# Mutating a minibinder against a WYL domain-containing protein

The target was a WYL domain-containing protein from the Parcubacteria group.

Target sequence: MSKCKYKNMNYTTLETIKKAGRSRIILRIIYTEKDGVNEGWRHIEPYSLSGDGNNYALFAWDIEKGGIRRFTLSRIDDVELTAKTFIPRYPVEIL

Starting binder sequence: NNNDTPRDREERPKIVAELTGLSESMQREARALAARGGGEARAKLREFEATLARFLAVRDANAADITQPVFNELFGHYARMKALLRKIRELVQ

Predicted complex (target, then binder):
Amino acid sequence: MSKCKYKNMNYTTLETIKKAGRSRIILRIIYTEKDGVNEGWRHIEPYSLSGDGNNYALFAWDIEKGGIRRFTLSRIDDVELTAKTFIPRYPVEIL
Amino acid sequence: NNNDTPRDREERPKIVAELTGLSESMQREARALAARGGGEARAKLREFEATLARFLAVRDANAADITQPVFNELFGHYARMKALLRKIRELVQ
Repeated sequence: MSKCKYKNMNYTTLETIKKAGRSRIILRIIYTEKDGVNEGWRHIEPYSLSGDGNNYALFAWDIEKGGIRRFTLSRIDDVELTAKTFIPRYPVEIL
Repeated sequence: NNNDTPRDREERPKIVAELTGLSESMQREARALAARGGGEARAKLREFEATLARFLAVRDANAADITQPVFNELFGHYARMKALLRKIRELVQ
């Protein structure tokens, strides 16, 4: 059975978030809350990263829930660029 | 009355007024410094960093009293302060 498990998941996730921040692209993510709840794909506008290495937190506007939320990168199960851009509500501090 | 209505929202958040004041005062000063070309930017940078740290400490100490709409507003202040700090840091390089 072939496995592609040498990818650094935090690196791939982080680079996707950085691209979205630089280009003002709406992301969709799958996120597992600390209590294990997972609501499937949801859309976010990324604004700020805090931390380093494997301890990054993403502050983003959660479009479905209507507010800034903190997403721990290690709990982001999947992230994808969408075809949509956003007009920033706040300065985007992801360079 | 301390728990509904626009009047309640305007009077309850003394913390919001304090944090707004810290943010707007810092932003005005940082913009003026950036416009002048940053002559004393290094000393002011440390002062601005301390102001942001105080902003966050007061916000976090009062987290139980902050609703989601208020947090969204305060995040905007935080984001604008950070963007100006980045500009000031560039001036000292």

All structures and effects on binding were predicted by computer rather than measured.

## 1. F75D, A79L, R80K

All three mutations fell on the binder's third helix. Phe75 had packed against the target's Tyr47, Phe59, Ile68 and Tyr90, while Ala79 and Arg80 rested on its Pro91. The mutant was predicted to bind worse than the starting design and could not be placed reliably. Putting a carboxylate among those hydrophobic groups was the likeliest cost, though the other mutations may have contributed.

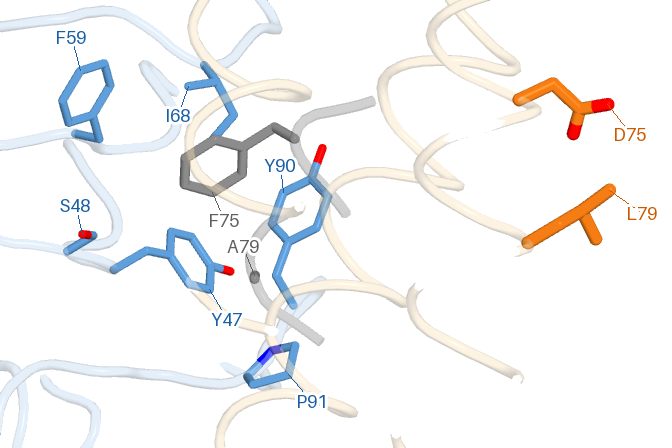
F75D and A79L, overlaid on the earlier pose near the target's Tyr47, Phe59, Ile68, Tyr90 and Pro91, with old side chains gray, new ones orange and target residues blue. The close-ups each come from a single predicted structure, whose polar contacts are dashed; some don't hold up in repeat predictions, and the text doesn't count them.

## 2. Q68H, F75M

The binder's Gln68 had lain against the target's Gly67 and hydrogen-bonded to the backbone of its Ile68. Changing it along with Phe75 was predicted to be harmful, and the binding mode became uncertain. Methionine is hydrophobic but lacks a flat aromatic face, and histidine may not have reproduced the hydrogen bond.

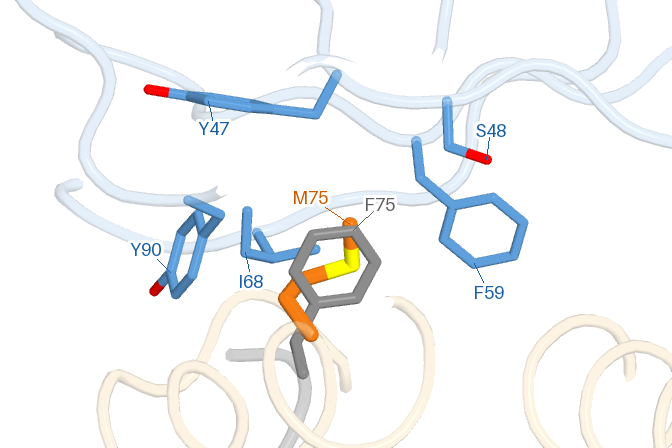
F75M among the target's Tyr47, Phe59, Ile68 and Tyr90.

## 3. F75L, G76L

Here leucines replaced both the binder's Phe75 and its neighbor Gly76, which had only grazed the target's Tyr90. Predicted binding was worse, with no dependable pose. Leucine may have underfilled the space left by the ring, or the added bulk at 76 may have crowded that tyrosine.

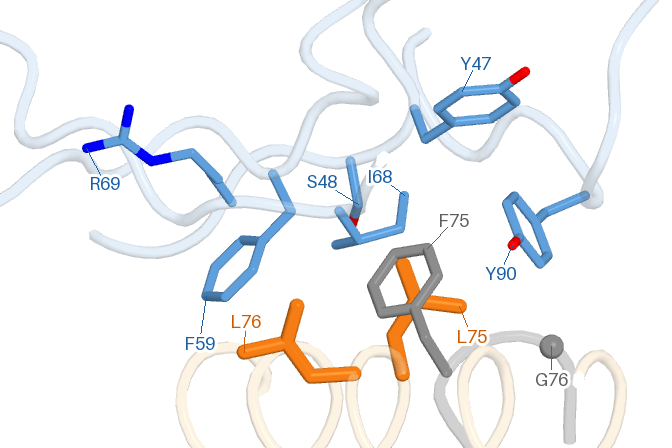
F75L and G76L beside the target's Tyr47, Phe59, Ile68 and Tyr90.

## 4. N72G, F75M

The binder's Asn72, a turn before Phe75, had packed on the target's Trp61 and hydrogen-bonded to the Ile68 main chain, while its own backbone bonded to the target's Tyr90. This pair of mutations was predicted to be harmful. No convincing complex emerged. Glycine removes the side chain and tends to loosen a helix, which could have compounded the loss of the ring.

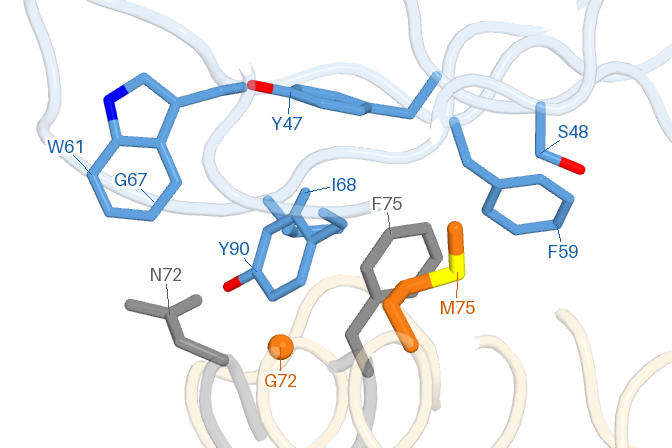
N72G and F75M near the target's Phe59, Trp61, Ile68 and Tyr90.

## 5. N72I, K82D, R86H

Alongside Asn72, this mutant changed two basic binder residues. Lys82 had hydrogen-bonded to the target's Ser48, and Arg86 had formed a salt bridge with its Glu93 and touched its Leu95. The mutant was predicted to bind worse, and its placement was unreliable even with Phe75 intact. Isoleucine's side chain cannot hydrogen-bond, and the other mutations probably made the helix less welcoming to the acidic Glu93.

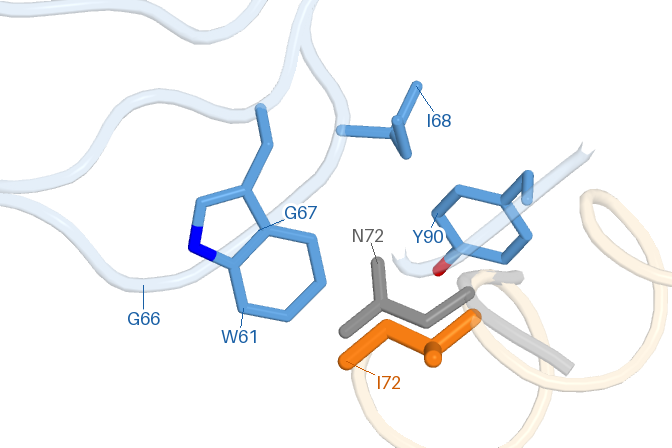
N72I, overlaid on the earlier pose, by the target's Trp61, Gly67, Ile68 and Tyr90.

## 6. F75M, A83V

Methionine at 75 was now paired with a mutation of the binder's Ala83, which had just brushed the target's Pro91 and Glu93. The combination was predicted to be harmful and gave no trustworthy pose. Met75 had now fared poorly with three different partners, making it the common suspect.

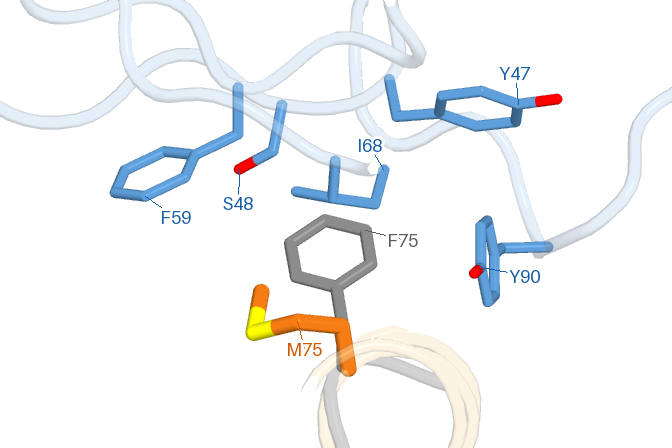
F75M, overlaid on the earlier pose, against the target's Tyr47, Phe59, Ile68 and Tyr90.

## 7. F75L, K82E

This mutant exchanged the binder's Phe75 ring for leucine and reversed the charge of Lys82, the partner of the target's Ser48. It was predicted to bind worse, so the starting design remained the running best. The pose was again too uncertain to read, but reduced packing and repulsion from the target's Glu93 were both plausible.

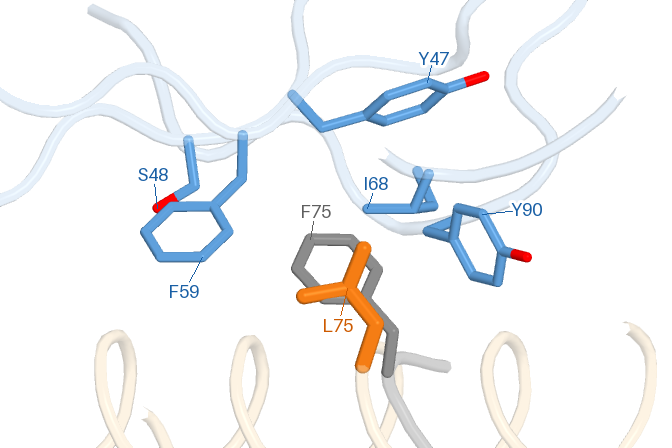
F75L facing the target's Tyr47, Phe59, Ile68 and Tyr90.

## 8. P6E, F75W

Pro6, on the binder's first helix, had made no lasting target contact, whereas Phe75 sat in the hydrophobic patch. The mutant was predicted to bind far better and became the running best, carrying both mutations forward.

Trp75 packed on the target's Ser48, Phe59, Ile68 and Tyr90, though not Tyr47. Glu6 stayed clear, but the binder's Arg7 gained a salt bridge to the target's Glu33 and packed on its Asp35. The binder's Arg80 left the target's Pro91. The indole may have suited the patch, or replacing proline may have repositioned Arg7; the two effects could not be separated.

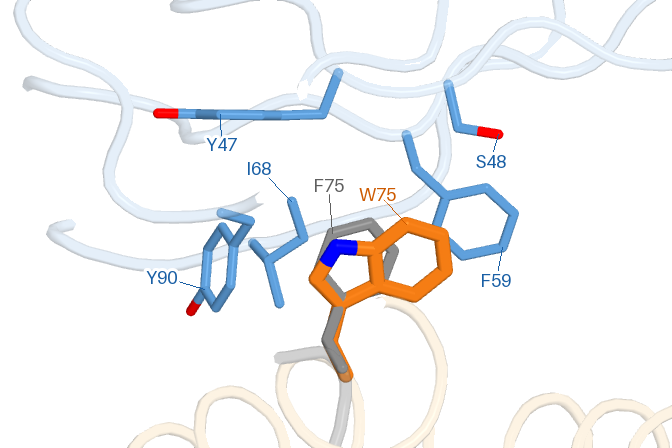
F75W among the target's Tyr47, Ser48, Phe59, Ile68 and Tyr90.

## 9. E11L, A79P, K82L

In the running best, the binder's Glu11 formed salt bridges with the target's Lys34 and Arg70. Ala79 touched the target's Pro91, and Lys82 engaged its Ser48 and Glu93. These mutations were predicted to be very harmful. Neither leucine held a contact, while Pro79 still met Pro91. Besides the lost charge pairs, a proline in mid-helix probably strained the binder's main contact surface.

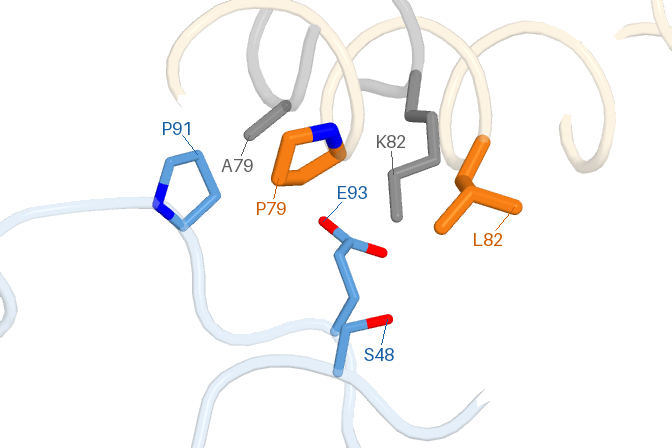
K82L and A79P near the target's Ser48, Pro91 and Glu93.

## 10. G76W, K82H

The binder's Gly76 had scarcely reached the target's Tyr90, while Lys82 bridged its Ser48 and Glu93. This mutant was predicted to bind worse. Trp76 packed on the target's Tyr90 and Pro91, and Trp75 reached its Tyr47, but His82 made no stable contact. The binder's Asn72 also lost the target's Trp61 and Tyr90, and Glu11 lost its bridge to Arg70. The added packing apparently did not repay these losses.

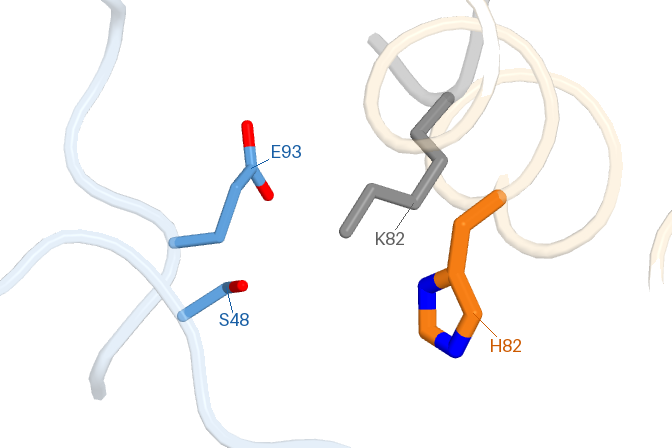
K82H beside the target's Ser48 and Glu93.

## 11. E11L, Q68M

Both binder residues had made polar contacts: Glu11 with the target's Lys34 and Arg70, and Gln68 with its Ile68 backbone. Replacing them was predicted to be harmless but no improvement, and the running best stood. Leu11 made no contact, while Met68 packed on the target's Lys65 and Gly67. Unless that packing masked a loss, Glu11 was dispensable, which pointed to A79P or K82L as the trouble in mutant 9.

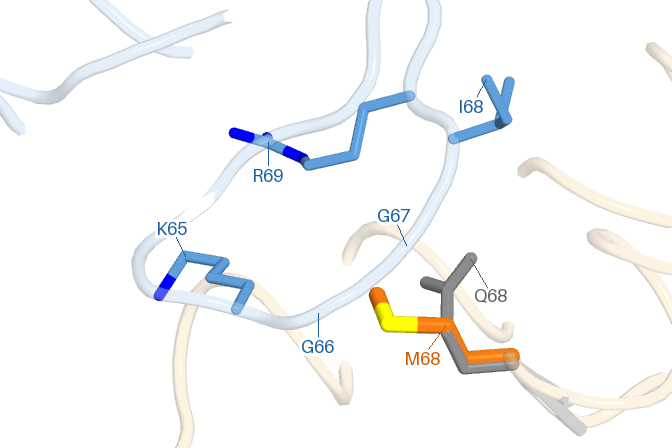
Q68M alongside the target's Lys65, Gly67 and Ile68.

## 12. E11R, F71L, N72E

This mutant reversed the binder's Glu11 and changed Phe71 and Asn72, which had both contacted the target's Ile68. Predicted binding was much worse. Arg11 paired with the target's Glu33, while the binder's Arg7 lost that salt bridge. Leu71 hardly reached Ile68, and Glu72 stayed on the target's Trp61 without either of Asn72's hydrogen bonds. A weakened hold around Ile68 was a likely cause, perhaps with competition between the arginines.

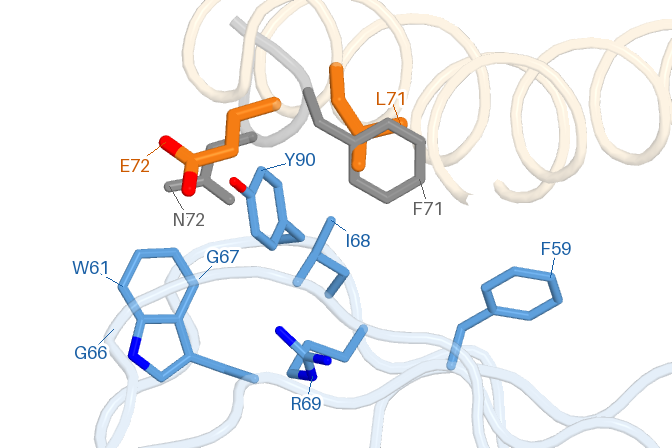
N72E and F71L near the target's Phe59, Trp61, Ile68 and Tyr90.

## 13. L56R, W75F, K87L

The binder's Leu56, on the second helix, and Lys87, on the third, had no persistent target contacts. Trp75, in the hydrophobic patch, reverted to phenylalanine. Together the mutations were predicted to be very harmful.

The pose shifted: Phe75 resumed its original packing, the binder's Arg80 returned to the target's Pro91, and Arg7 lost the target's Glu33 and Asp35. Arg56 and Leu87 touched nothing on the target. Either the smaller ring or an indirect effect on the helical bundle could have been responsible.

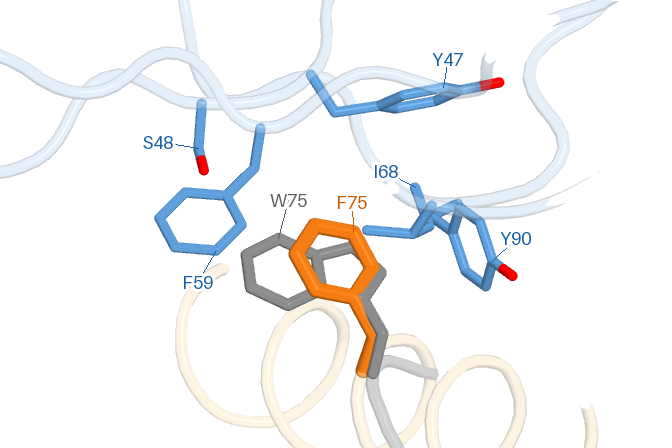
W75F against the target's Tyr47, Ser48, Phe59, Ile68 and Tyr90.

## 14. I15H, A32R, W75F

The same reversion at 75 came here with two mutations on the binder's first helix. Ile15 had packed on the target's Phe59 and Arg70, and Ala32 had been out of contact. This set was predicted to be helpful, and all three mutations passed into the new running best.

Phe75 covered the whole patch, including the target's Tyr47 and Ser48. His15 kept only the Arg70 contact, and Arg32 made none. The binder's Glu18, Leu19 and Leu22 newly packed on the target's Arg70, Phe59 and Ser50, respectively, although the Glu11–Arg70 and Lys82–Glu93 binder–target salt bridges disappeared. Closer seating of the first helix may explain the gain. Tryptophan was evidently not essential, casting suspicion on L56R or K87L in mutant 13.

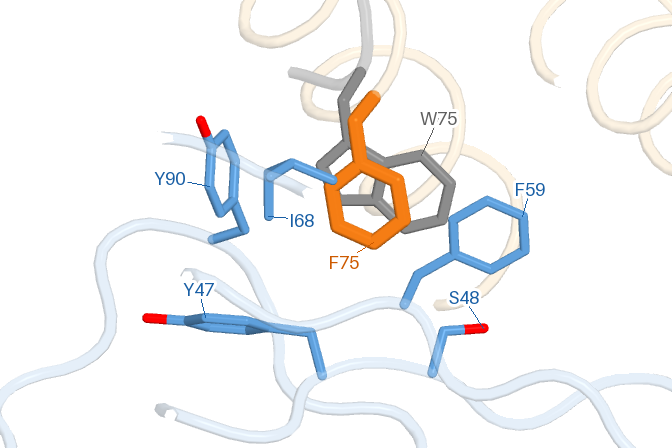
W75F against the target's Tyr47, Ser48, Phe59, Ile68 and Tyr90.

## 15. K14E, A83V

The binder's Lys14 had sat near a like charge, the target's Lys34, and Ala83 now packed on the target's Pro91 and Glu93. The mutant was predicted to bind far worse. Glu14 found no partner, and Val83 kept alanine's contacts. The binder's Arg7 and Asp8 lost salt bridges to the target's Asp35 and Arg69, and His15 left its Arg70. Branched valine may have fitted poorly in so close a spot, but the contacts did not establish what disturbed the first helix.

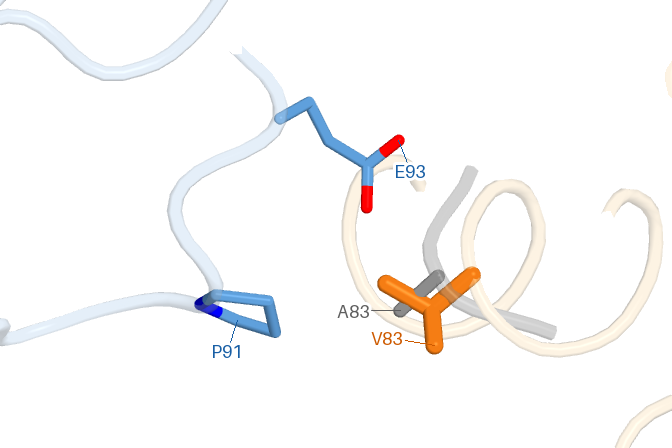
A83V next to the target's Pro91 and Glu93.

## 16. D8E, H15D, E18D

On the binder's first helix, Asp8 had paired with the target's Arg69, while His15 and Glu18 packed on its Arg70, Glu18 with a salt bridge. These mutations were predicted to be harmful. Glu8 switched to the target's Lys65. Both new aspartates formed salt bridges with Arg70, but Asp18 no longer packed on it. Extra charge pairing probably could not offset the shorter reach and aspartate's poor helix propensity.

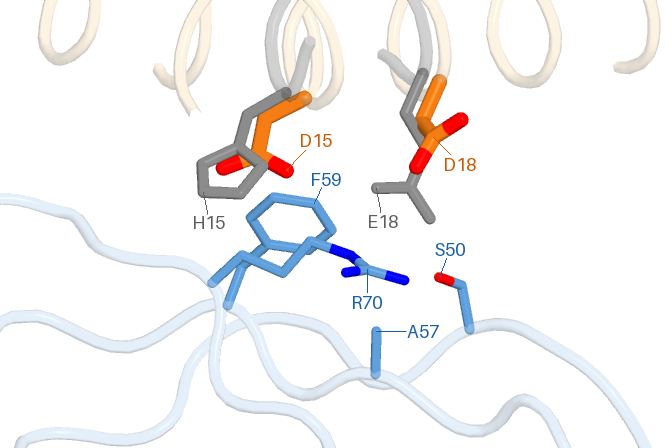
H15D and E18D near the target's Ser50, Phe59 and Arg70.

## 17. L19R, K82N

The binder's Leu19 had rested on the target's Phe59, while Lys82 hydrogen-bonded to its Ser48 and to the backbone of its Leu49 and Glu93. Much worse binding was predicted for this mutant. Arg19 still lay on Phe59, but Asn82 only packed on Glu93, and the binder's Glu18 and Leu22 lost their packing contacts. Asparagine was probably too short for lysine's hydrogen bonds, and a charge beside Phe59 may have unseated the first helix.

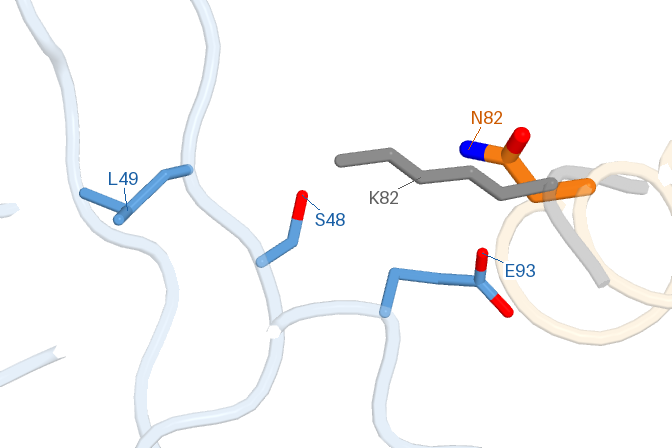
K82N by the target's Ser48, Leu49 and Glu93.

## 18. E18W, A79L, R86I

The binder's Glu18 and Arg86 had formed salt bridges with the target's Arg70 and Glu93, respectively, and Ala79 had touched its Pro91. The hydrophobic replacements were predicted to be very harmful. Trp18 packed on Arg70, Ile86 only skimmed Glu93, and Leu79 moved onto the target's Tyr90 and Glu93. The binder's Lys82 and Leu22 lost the target's Ser48 and Ser50. Missing salt bridges and added bulk at 79 could both have contributed.

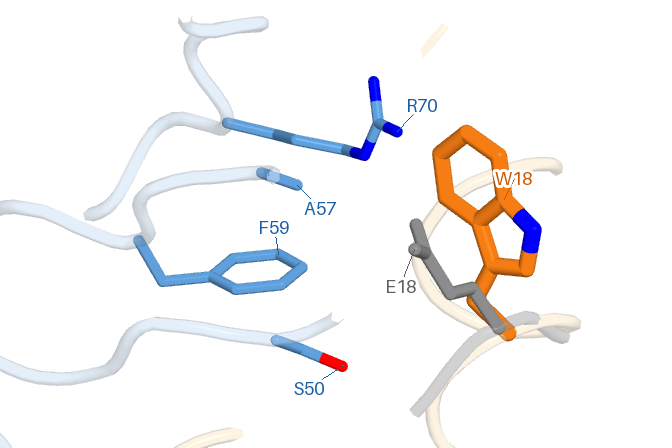
E18W near the target's Ser50, Phe59 and Arg70.

## What this target wants from a binder

Mutant 14 was the best overall and was predicted to bind far better than the start, with a confidently modelled interface. It differed only by P6E, I15H and A32R.

Final binder sequence: NNNDTERDREERPKHVAELTGLSESMQREARRLAARGGGEARAKLREFEATLARFLAVRDANAADITQPVFNELFGHYARMKALLRKIRELVQ

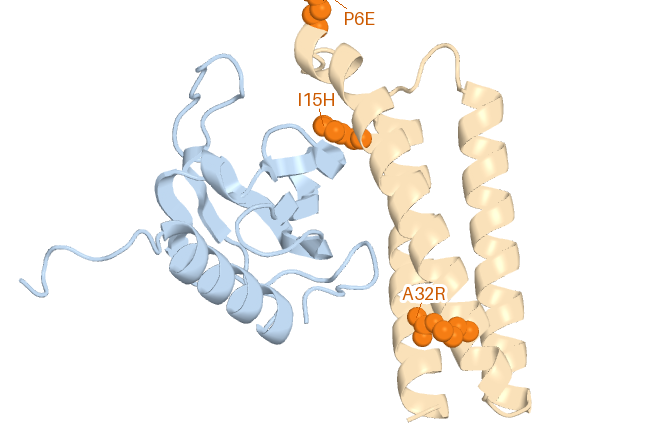
The final complex, with the target pale blue, the binder pale orange and side chains that differ from the start as orange spheres.

The predictions favored an aromatic ring at binder position 75, either phenylalanine or tryptophan, on the target's patch around Phe59, Ile68 and Tyr90. Along the same helix they favored Phe71 against the target's Ile68, a hydrogen-bonding Asn72, and small alanines at 79 and 83 against its Pro91. Long basic side chains at 82 and 86 suited the target's Ser48 and Glu93. Position 68 appeared to accept glutamine or methionine.

On the binder's first helix, the favored arrangement put Arg7 against the target's Glu33 and Asp35, Asp8 against its Arg69, and His15 and Glu18 against its Arg70. Leucines at 19 and 22 covered the target's Phe59 and Ser50.

The predictions argued against nonaromatic residues at 75, replacing Asn72 or Lys82, proline within the third helix, and adding bulk at the expense of polar contacts. Because every mutant combined several mutations, these preferences for individual positions remain inferences.